Engineer: The target is the bacterial basal-body rod modification protein FlgD: MSVSATHNLLGKDDFLKLFVKQMQYQNPLNPMDNTEFASQLAQFSSLEQLTNISTQMNDLLIFQNSLHNTLTASFIGRNVKYGGEHEGGGTVTGITFENNLTFLIIDGKTKIRLSDIKEIS

The starting minibinder is: SNLFIILELEEMIFKNYEKAMKLAEEVKEKLGNDEETQEKLKEIEELFKEIVEAQEEIVKLMQ

The two are predicted to dock like this:
């Protein structure tokens, strides 16, 4: 089991142990009925799913950032042509990120949106 | 060029990720076992499948 999978299960196991201890400490003269138990068990199931979802979201974001970094790093040192209203070109010398947008630095000075690139060689 | 296809896939990934984040926040605020909560959890899982499929396509296009 990977570290991520172990992390996903840790909160579940601790929560179930606490829940069982709460049932052991309930007043014997007024035990939790099946409807209350089923409702609390359903909350555990939804909490477990949300915990797994949160871990999966983090993993997806980390992987996506790695893909994007690999893509943009592959441009460094390569020649590009870019468009929009004005054609241009040059060598990618760097990358910058602003407001969730990726920009290429061309010839050490010109900042061009990644989406404006027409060719890469 | 594969660049434009990759950028389009990345845009879809970010939009689906944002939608999944909003659904997850809604589930956190109203944690329960009702049908609405289960539908949101299912929708989040479908969004994840779409994200993973797009990421796999990006990997293929980068090769």

Analyst: Every structure and outcome here comes from prediction rather than measurement.

Engineer: I only have budget for mutants that improve binding. Does the binder with E10L, K28I and Q55M qualify?

Analyst: It doesn't; predicted binding drops sharply, and no reliable pose emerges. Binder E10 hydrogen-bonds to target Q64 and H68, and binder Q55 to target Q64 and the L60 backbone. Leucine and methionine cannot replace those bonds, which may explain the drop.

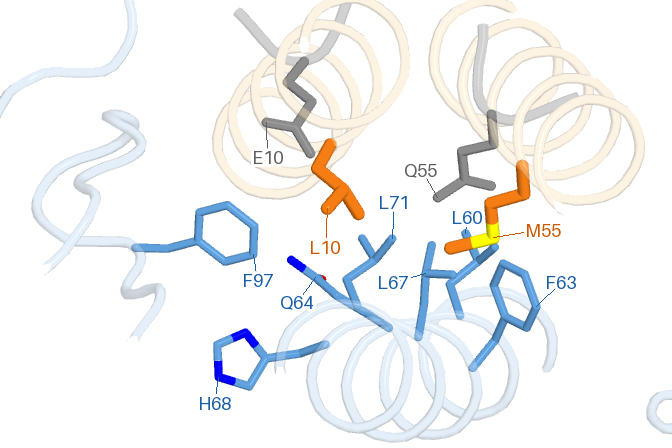
Q55M and E10L near target L60, Q64 and H68, with old side chains gray, new ones orange and target residues blue. Throughout, dashed lines are the polar contacts of just the one model drawn; the discussion ignores those that don't recur across predictions.

Engineer: With Y17L, L31I, G32S and F48L, is binding tightened or loosened?

Analyst: Greatly loosened, by the look of the prediction, and the placement is uncertain. Binder Y17 lies against target M57 and L61, while binder F48 covers target I53, Q56, M57 and L60. Leucines may underfill that mostly hydrophobic surface.

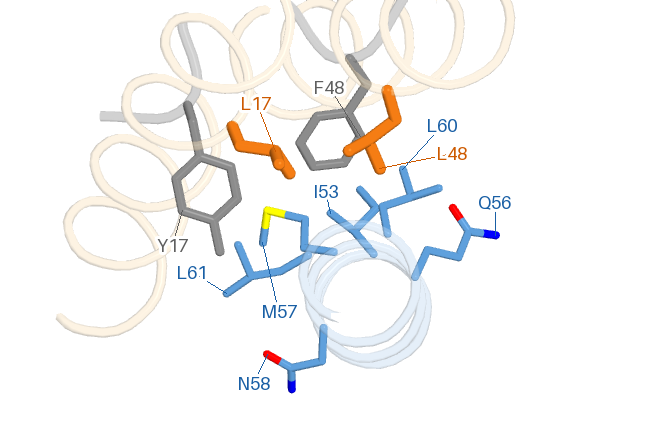
F48L and Y17L beside target I53, M57, L60 and L61.

Engineer: Is the L3I, E10Q, I58R mutant worse than the working design?

Analyst: Yes, it is predicted to be far worse, with no dependable pose. Glutamine removes the charge facing target H68, and arginine adds one near hydrophobic target L67. Either could hurt, as could reshaping binder L3 against target F75 and I117.

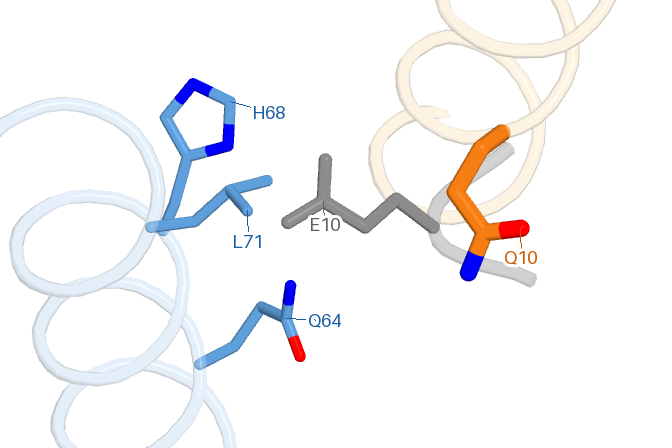
E10Q, overlaid on the earlier pose, near target Q64, H68 and L71.

Engineer: Is binding lower or higher after F4Y, Y17L and I51L?

Analyst: Much lower, as modelled. Leucine cannot supply the hydrogen bond from binder Y17 to the target M57 backbone. The other substitutions alter side chains touching target I117, K118 and L60, and without a trustworthy pose the cause stays open.

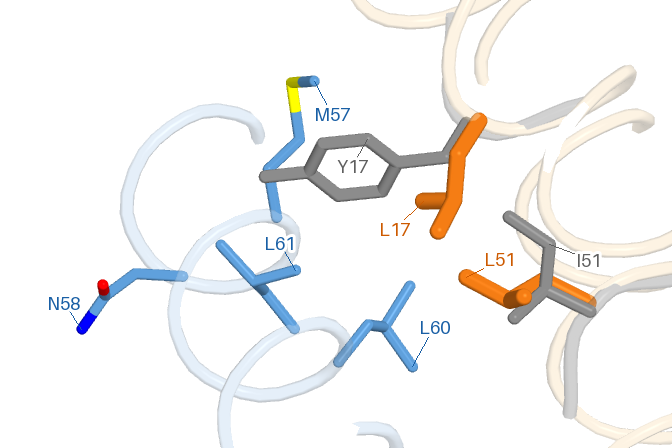
Y17L and I51L, overlaid on the earlier pose, near target M57, L60 and L61.

Engineer: If L7M, I13W, Y17R and L41R were made, would binding suffer?

Analyst: Yes, predicted binding would suffer badly. Binder M7 and W13 reach more of the target, and binder R17 hydrogen-bonds to target N58 and the M57 backbone. But the pose shifts, and packing against target M57 and Q49 is lost at the new arginines. Extra polar bonds apparently fail to compensate.

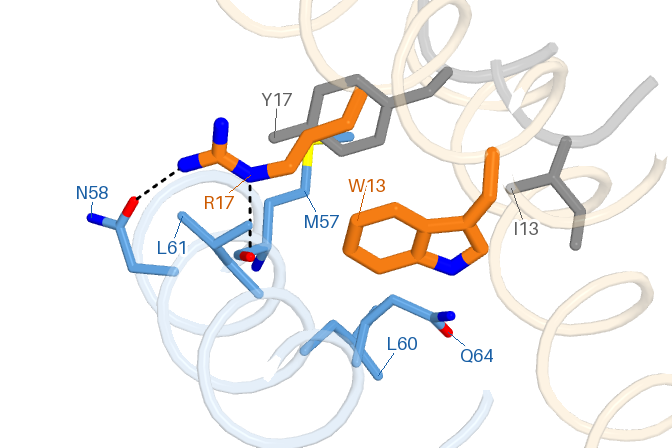
Y17R and I13W beside target M57, N58, L61 and Q64.

Engineer: Does L3F, I6A, L7Y, L31F qualify as an improvement?

Analyst: It doesn't; predicted binding goes down. The binder sits differently, with its F31 on target A42 and Q43, while its positions 3, 6 and 7 lose steady contact. Their original aliphatic side chains probably help anchor the first helix on target L71, F75, L114 and I117.

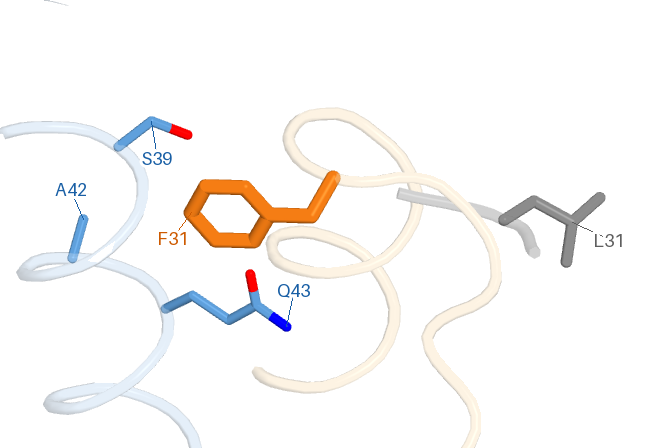
L31F near target A42 and Q43, with the old binder overlaid on the new pose.

Engineer: Do F14K, L31D, Q38E and I51K tighten or loosen binding?

Analyst: They are expected to loosen it severely, leaving no convincing pose. Binder F14, L31 and I51 rest on target Q64, S46/L47 and L60, respectively. All become charged, and burying charges without partners is usually costly.

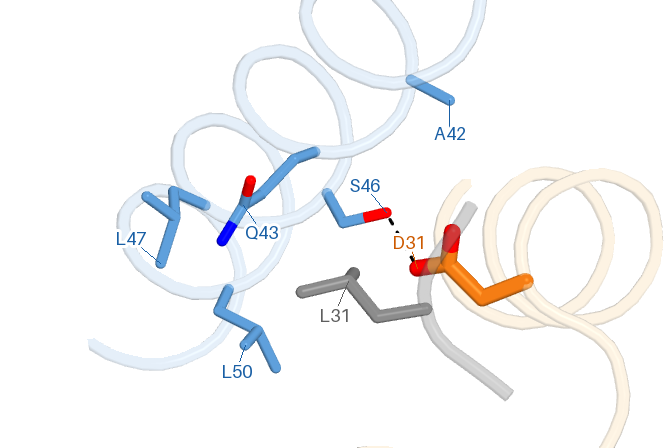
L31D beside target S46, L47 and L50.

Engineer: Is E10Y, M21I, L41H worse than the working design?

Analyst: Yes, far worse in the prediction, with the binding mode unresolved. A bulky ring replaces the binder carboxylate bonded to target Q64 and H68, and may fit poorly. Packing on target M57 and Q49 could also suffer from the other substitutions.

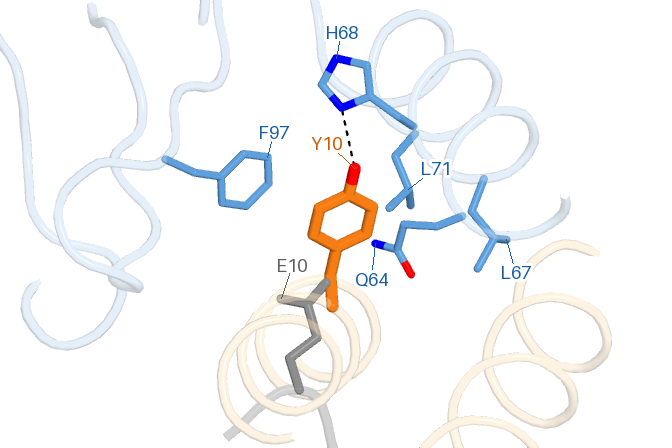
E10Y beside target Q64, H68 and L71.

Engineer: Is binding lower or higher after L3M, Y17R, A20L and L41M?

Analyst: Computed binding is much lower. Binder L20 gains packing on target I53 and M57, and binder R17 again bonds to target N58. However, the binder shifts, breaking hydrogen bonds from its E10 to target Q64 and its G32 backbone to target S46. Local gains seem to come at a price elsewhere.

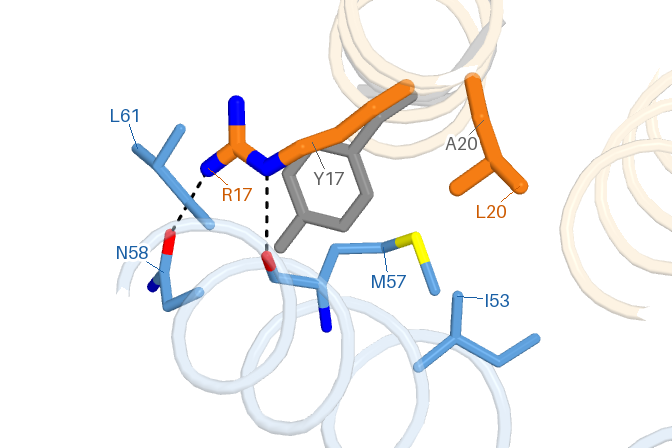
Y17R and A20L near target I53, M57 and N58, with the old binder overlaid on the new pose.

Engineer: Would binding suffer with I13L, F14T and Y17H?

Analyst: Yes, heavily, according to the prediction, which settles on no pose. Binder I13 and F14 both touch target Q64, and binder Y17 covers target M57 and L61. Threonine and histidine offer less hydrophobic surface, plausibly weakening this central patch.

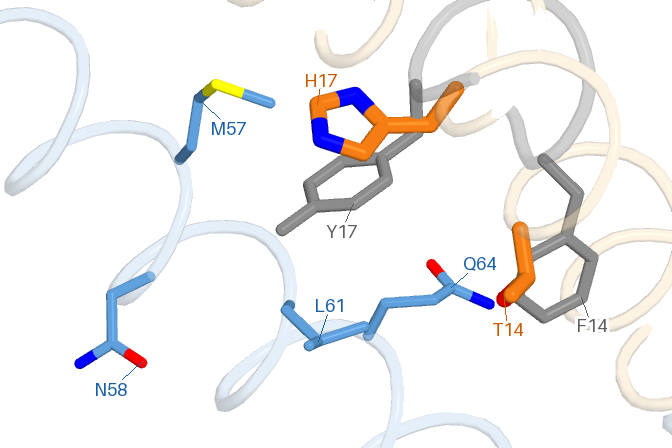
Y17H and F14T, overlaid on the earlier pose, near target M57, L61 and Q64.

Engineer: Does F14S, L41I, F48P earn a place in my budget?

Analyst: It doesn't; expected binding falls. In a shifted pose, binder S14 hydrogen-bonds to target N100, but binder P48 keeps only target M57 from the broad patch the phenylalanine covers. Proline may also distort the second helix.

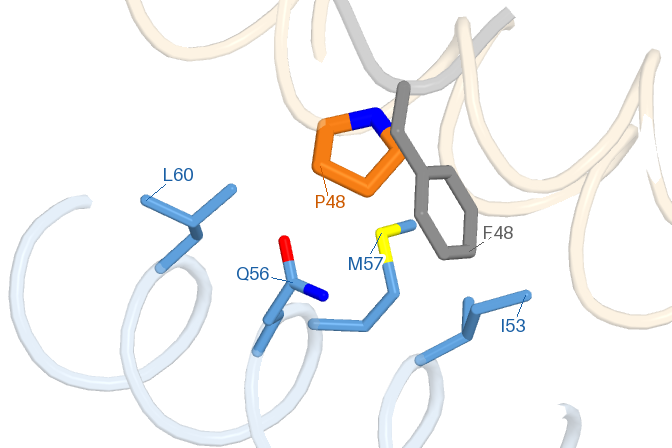
F48P beside target I53, Q56, M57 and L60.

Engineer: With A20K, L41E, F48E and I58V, is binding tighter or looser?

Analyst: Far looser, as predicted, and the binder has no reliable placement. The first three substitutions bring charges toward the target stretch from Q49 to L60, whose exposed I53 and M57 probably prefer nonpolar partners.

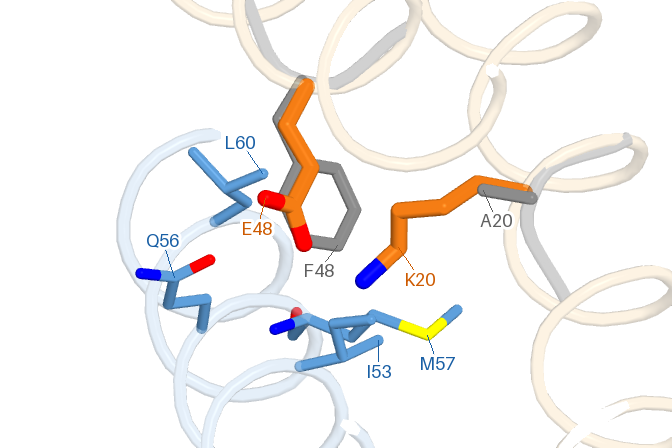
F48E and A20K, overlaid on the earlier pose, near target I53, M57 and L60.

Engineer: Is the E10T, L31T, F48W, M62I mutant worse than the working design?

Analyst: Yes, it is modelled as far worse. Threonine may not reproduce the bonds from binder E10 to target Q64 and H68, and tryptophan may crowd target I53 and M57. With no credible pose, both ideas are tentative.

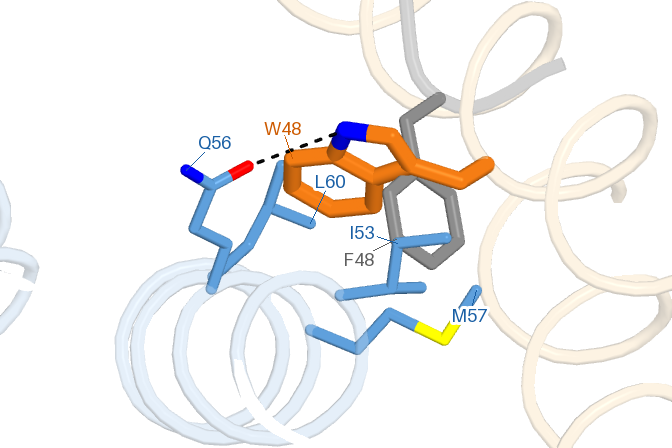
F48W beside target I53, Q56, M57 and L60.

Engineer: Is binding lower or higher after E10D, Y17F and V27I?

Analyst: Higher in the prediction, so this becomes the working design. Binder D10 keeps the charge and the bonds to target Q64 and H68, and also touches target L71. Binder F17 gives up the hydroxyl's backbone bond but spreads across target M57, L60, L61 and Q64, while binder I27 stays on target L50. Broader packing may outweigh losses such as binder Q38's bond to target S46, though no single substitution can take the credit.

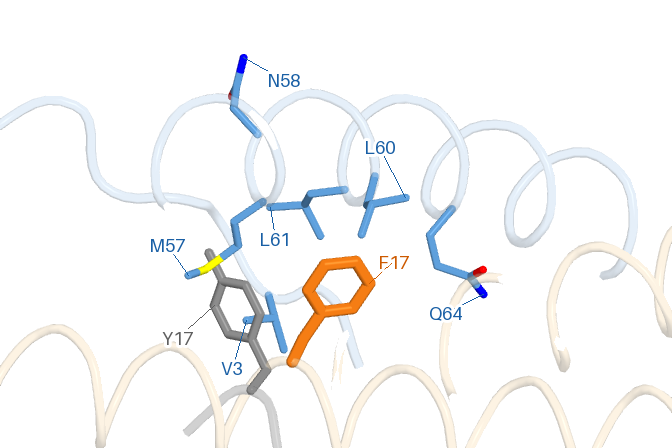
Y17F beside target M57, L60, L61 and Q64.

Engineer: If L3G, Q38N and L41A were added, would binding suffer?

Analyst: Yes, predicted binding would fall steeply. Binder G3 only grazes target F75 and I120, binder N38 loses the hydrogen bond to target Q49, and binder A41 no longer reaches target I53. The shifted pose links binder E11 to target T102 and R113, apparently too little to offset the shortened side chains.

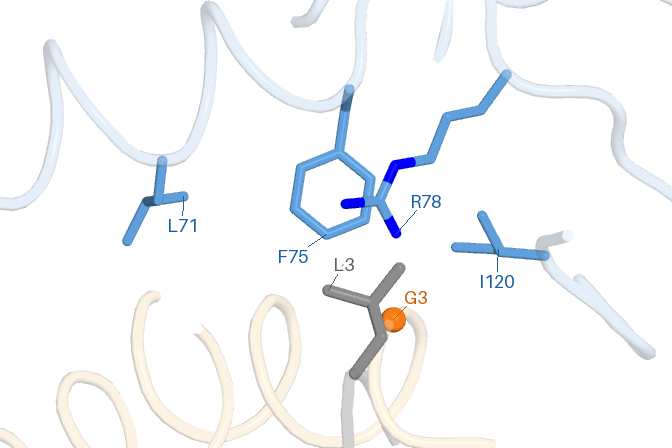
L3G near target F75, R78 and I120.

Engineer: Does F14Y, N33G, V52K, I58V qualify as an improvement?

Analyst: It qualifies; predicted binding goes up, and all four join the working design. Binder Y14 retains packing on target Q64 and H68, reaches target F97 and hydrogen-bonds to target N65. Binder V58 settles against target L67, binder K52 keeps contact with target L60, and binder G33 only brushes target A42 and S46. Binder E11 also engages target L101 and T102. Tyrosine's ring and hydroxyl plausibly suit its mixed surroundings, but its effect is not isolated.

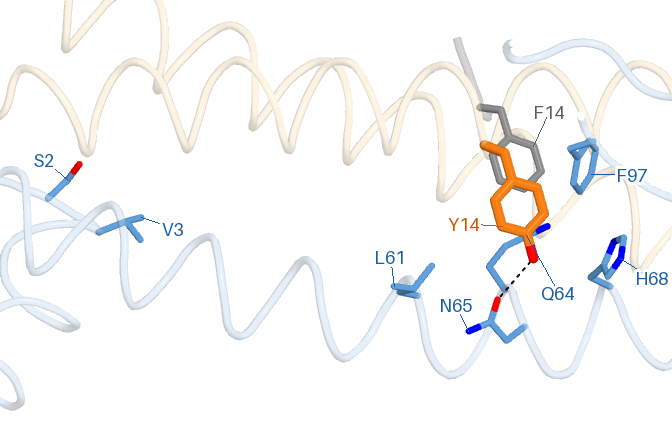
F14Y beside target Q64, N65, H68 and F97.

Engineer: With Y14M, Q38N and V59R, is binding tightened or loosened?

Analyst: Greatly loosened, as computed, with no dependable pose. Methionine lacks both the ring against target H68 and F97 and the hydroxyl for target N65. Binder Q38 and V59 make little contact, so Y14M is the likeliest cause, although arginine near target F63 and L67 could contribute.

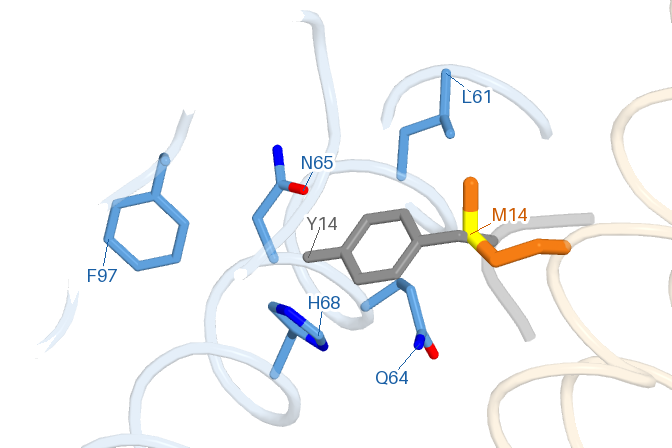
Y14M beside target Q64, N65, H68 and F97.

Engineer: Is Y14D, G32A, L41V worse than the working design?

Analyst: Yes, far worse by prediction, and its placement is unclear. Aspartate removes the same ring, alanine may strain the binder loop whose backbone bonds to target S46, and valine may fall short of target Q49 and I53.

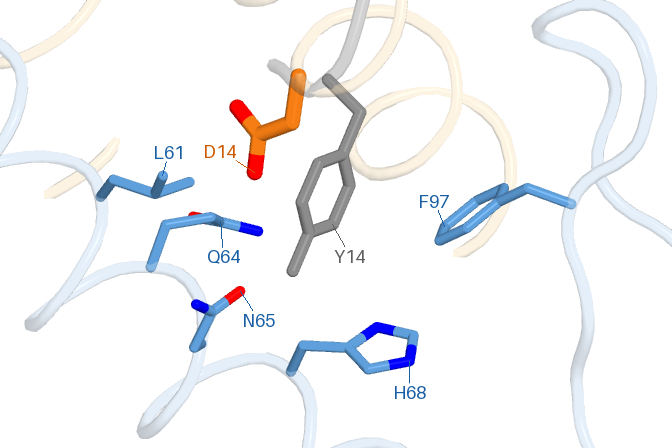
Y14D, overlaid on the earlier pose, near target N65, H68 and F97.

Engineer: Is binding lower or higher after E11D, G33M and L41Y?

Analyst: Much lower in the prediction, without a convincing pose. Binder E11 hydrogen-bonds to target T102 and forms a salt bridge with target R113, which the shorter aspartate may not reach. Added bulk at binder positions 33 and 41 could also interfere.

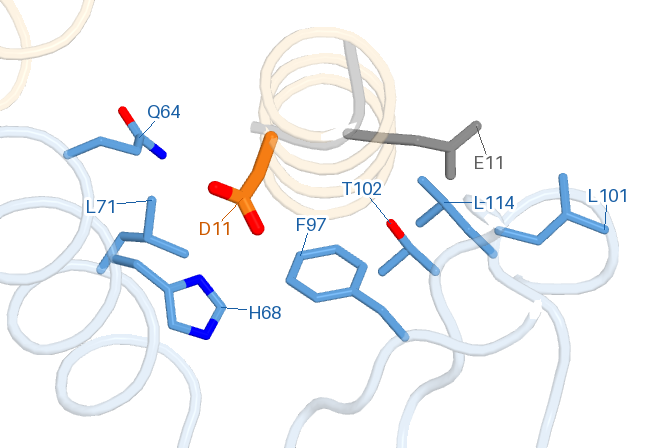
E11D, overlaid on the earlier pose, near target L101 and T102.

Engineer: Which design comes out best overall?

Analyst: The one carrying E10D, F14Y, Y17F, V27I, N33G, V52K and I58V. It is predicted to bind far better than the start, with a confidently modelled interface: SNLFIILELDEMIYKNFEKAMKLAEEIKEKLGGDEETQEKLKEIEELFKEIKEAQEEVVKLMQ

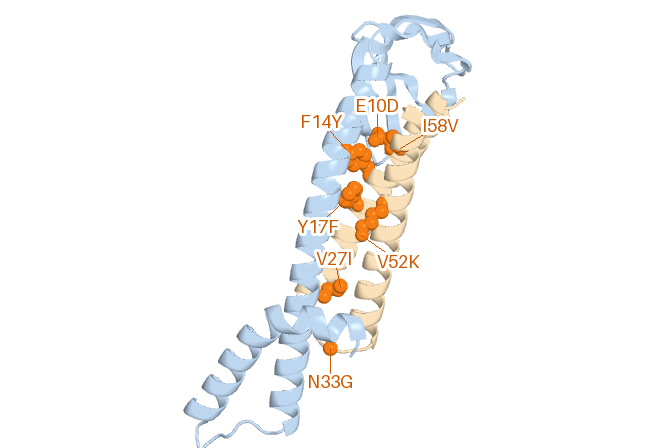
The final complex, with the target pale blue, the binder pale orange and side chains that differ from the start as orange spheres.

Engineer: What does this target want from a binder?

Analyst: The predictions favor long hydrophobic coverage with well-placed polar contacts. Binder F17 and F48 cover the target helix from I53 to Q64, supported by aliphatic binder I27, L31, L41 and I44 around target L47, L50 and I53. At the other end, binder L3, F4, I6 and L7 cover target L71, F75, L114, I117 and I120.

Between those patches, they favor a binder carboxylate at 10 for target Q64 and H68, glutamate at 11 for target T102 and R113, tyrosine at 14 for target N65 and F97, and glutamine at 55 for target Q64 and the L60 backbone. Binder G32 offers its backbone to target S46.

They disfavor removing the rings at binder positions 14, 17 and 48, losing the acid at 10, or putting charged or very small side chains at 3, 31 and 41 in the combinations seen here. Because the substitutions come in groups, each positional preference remains an inference.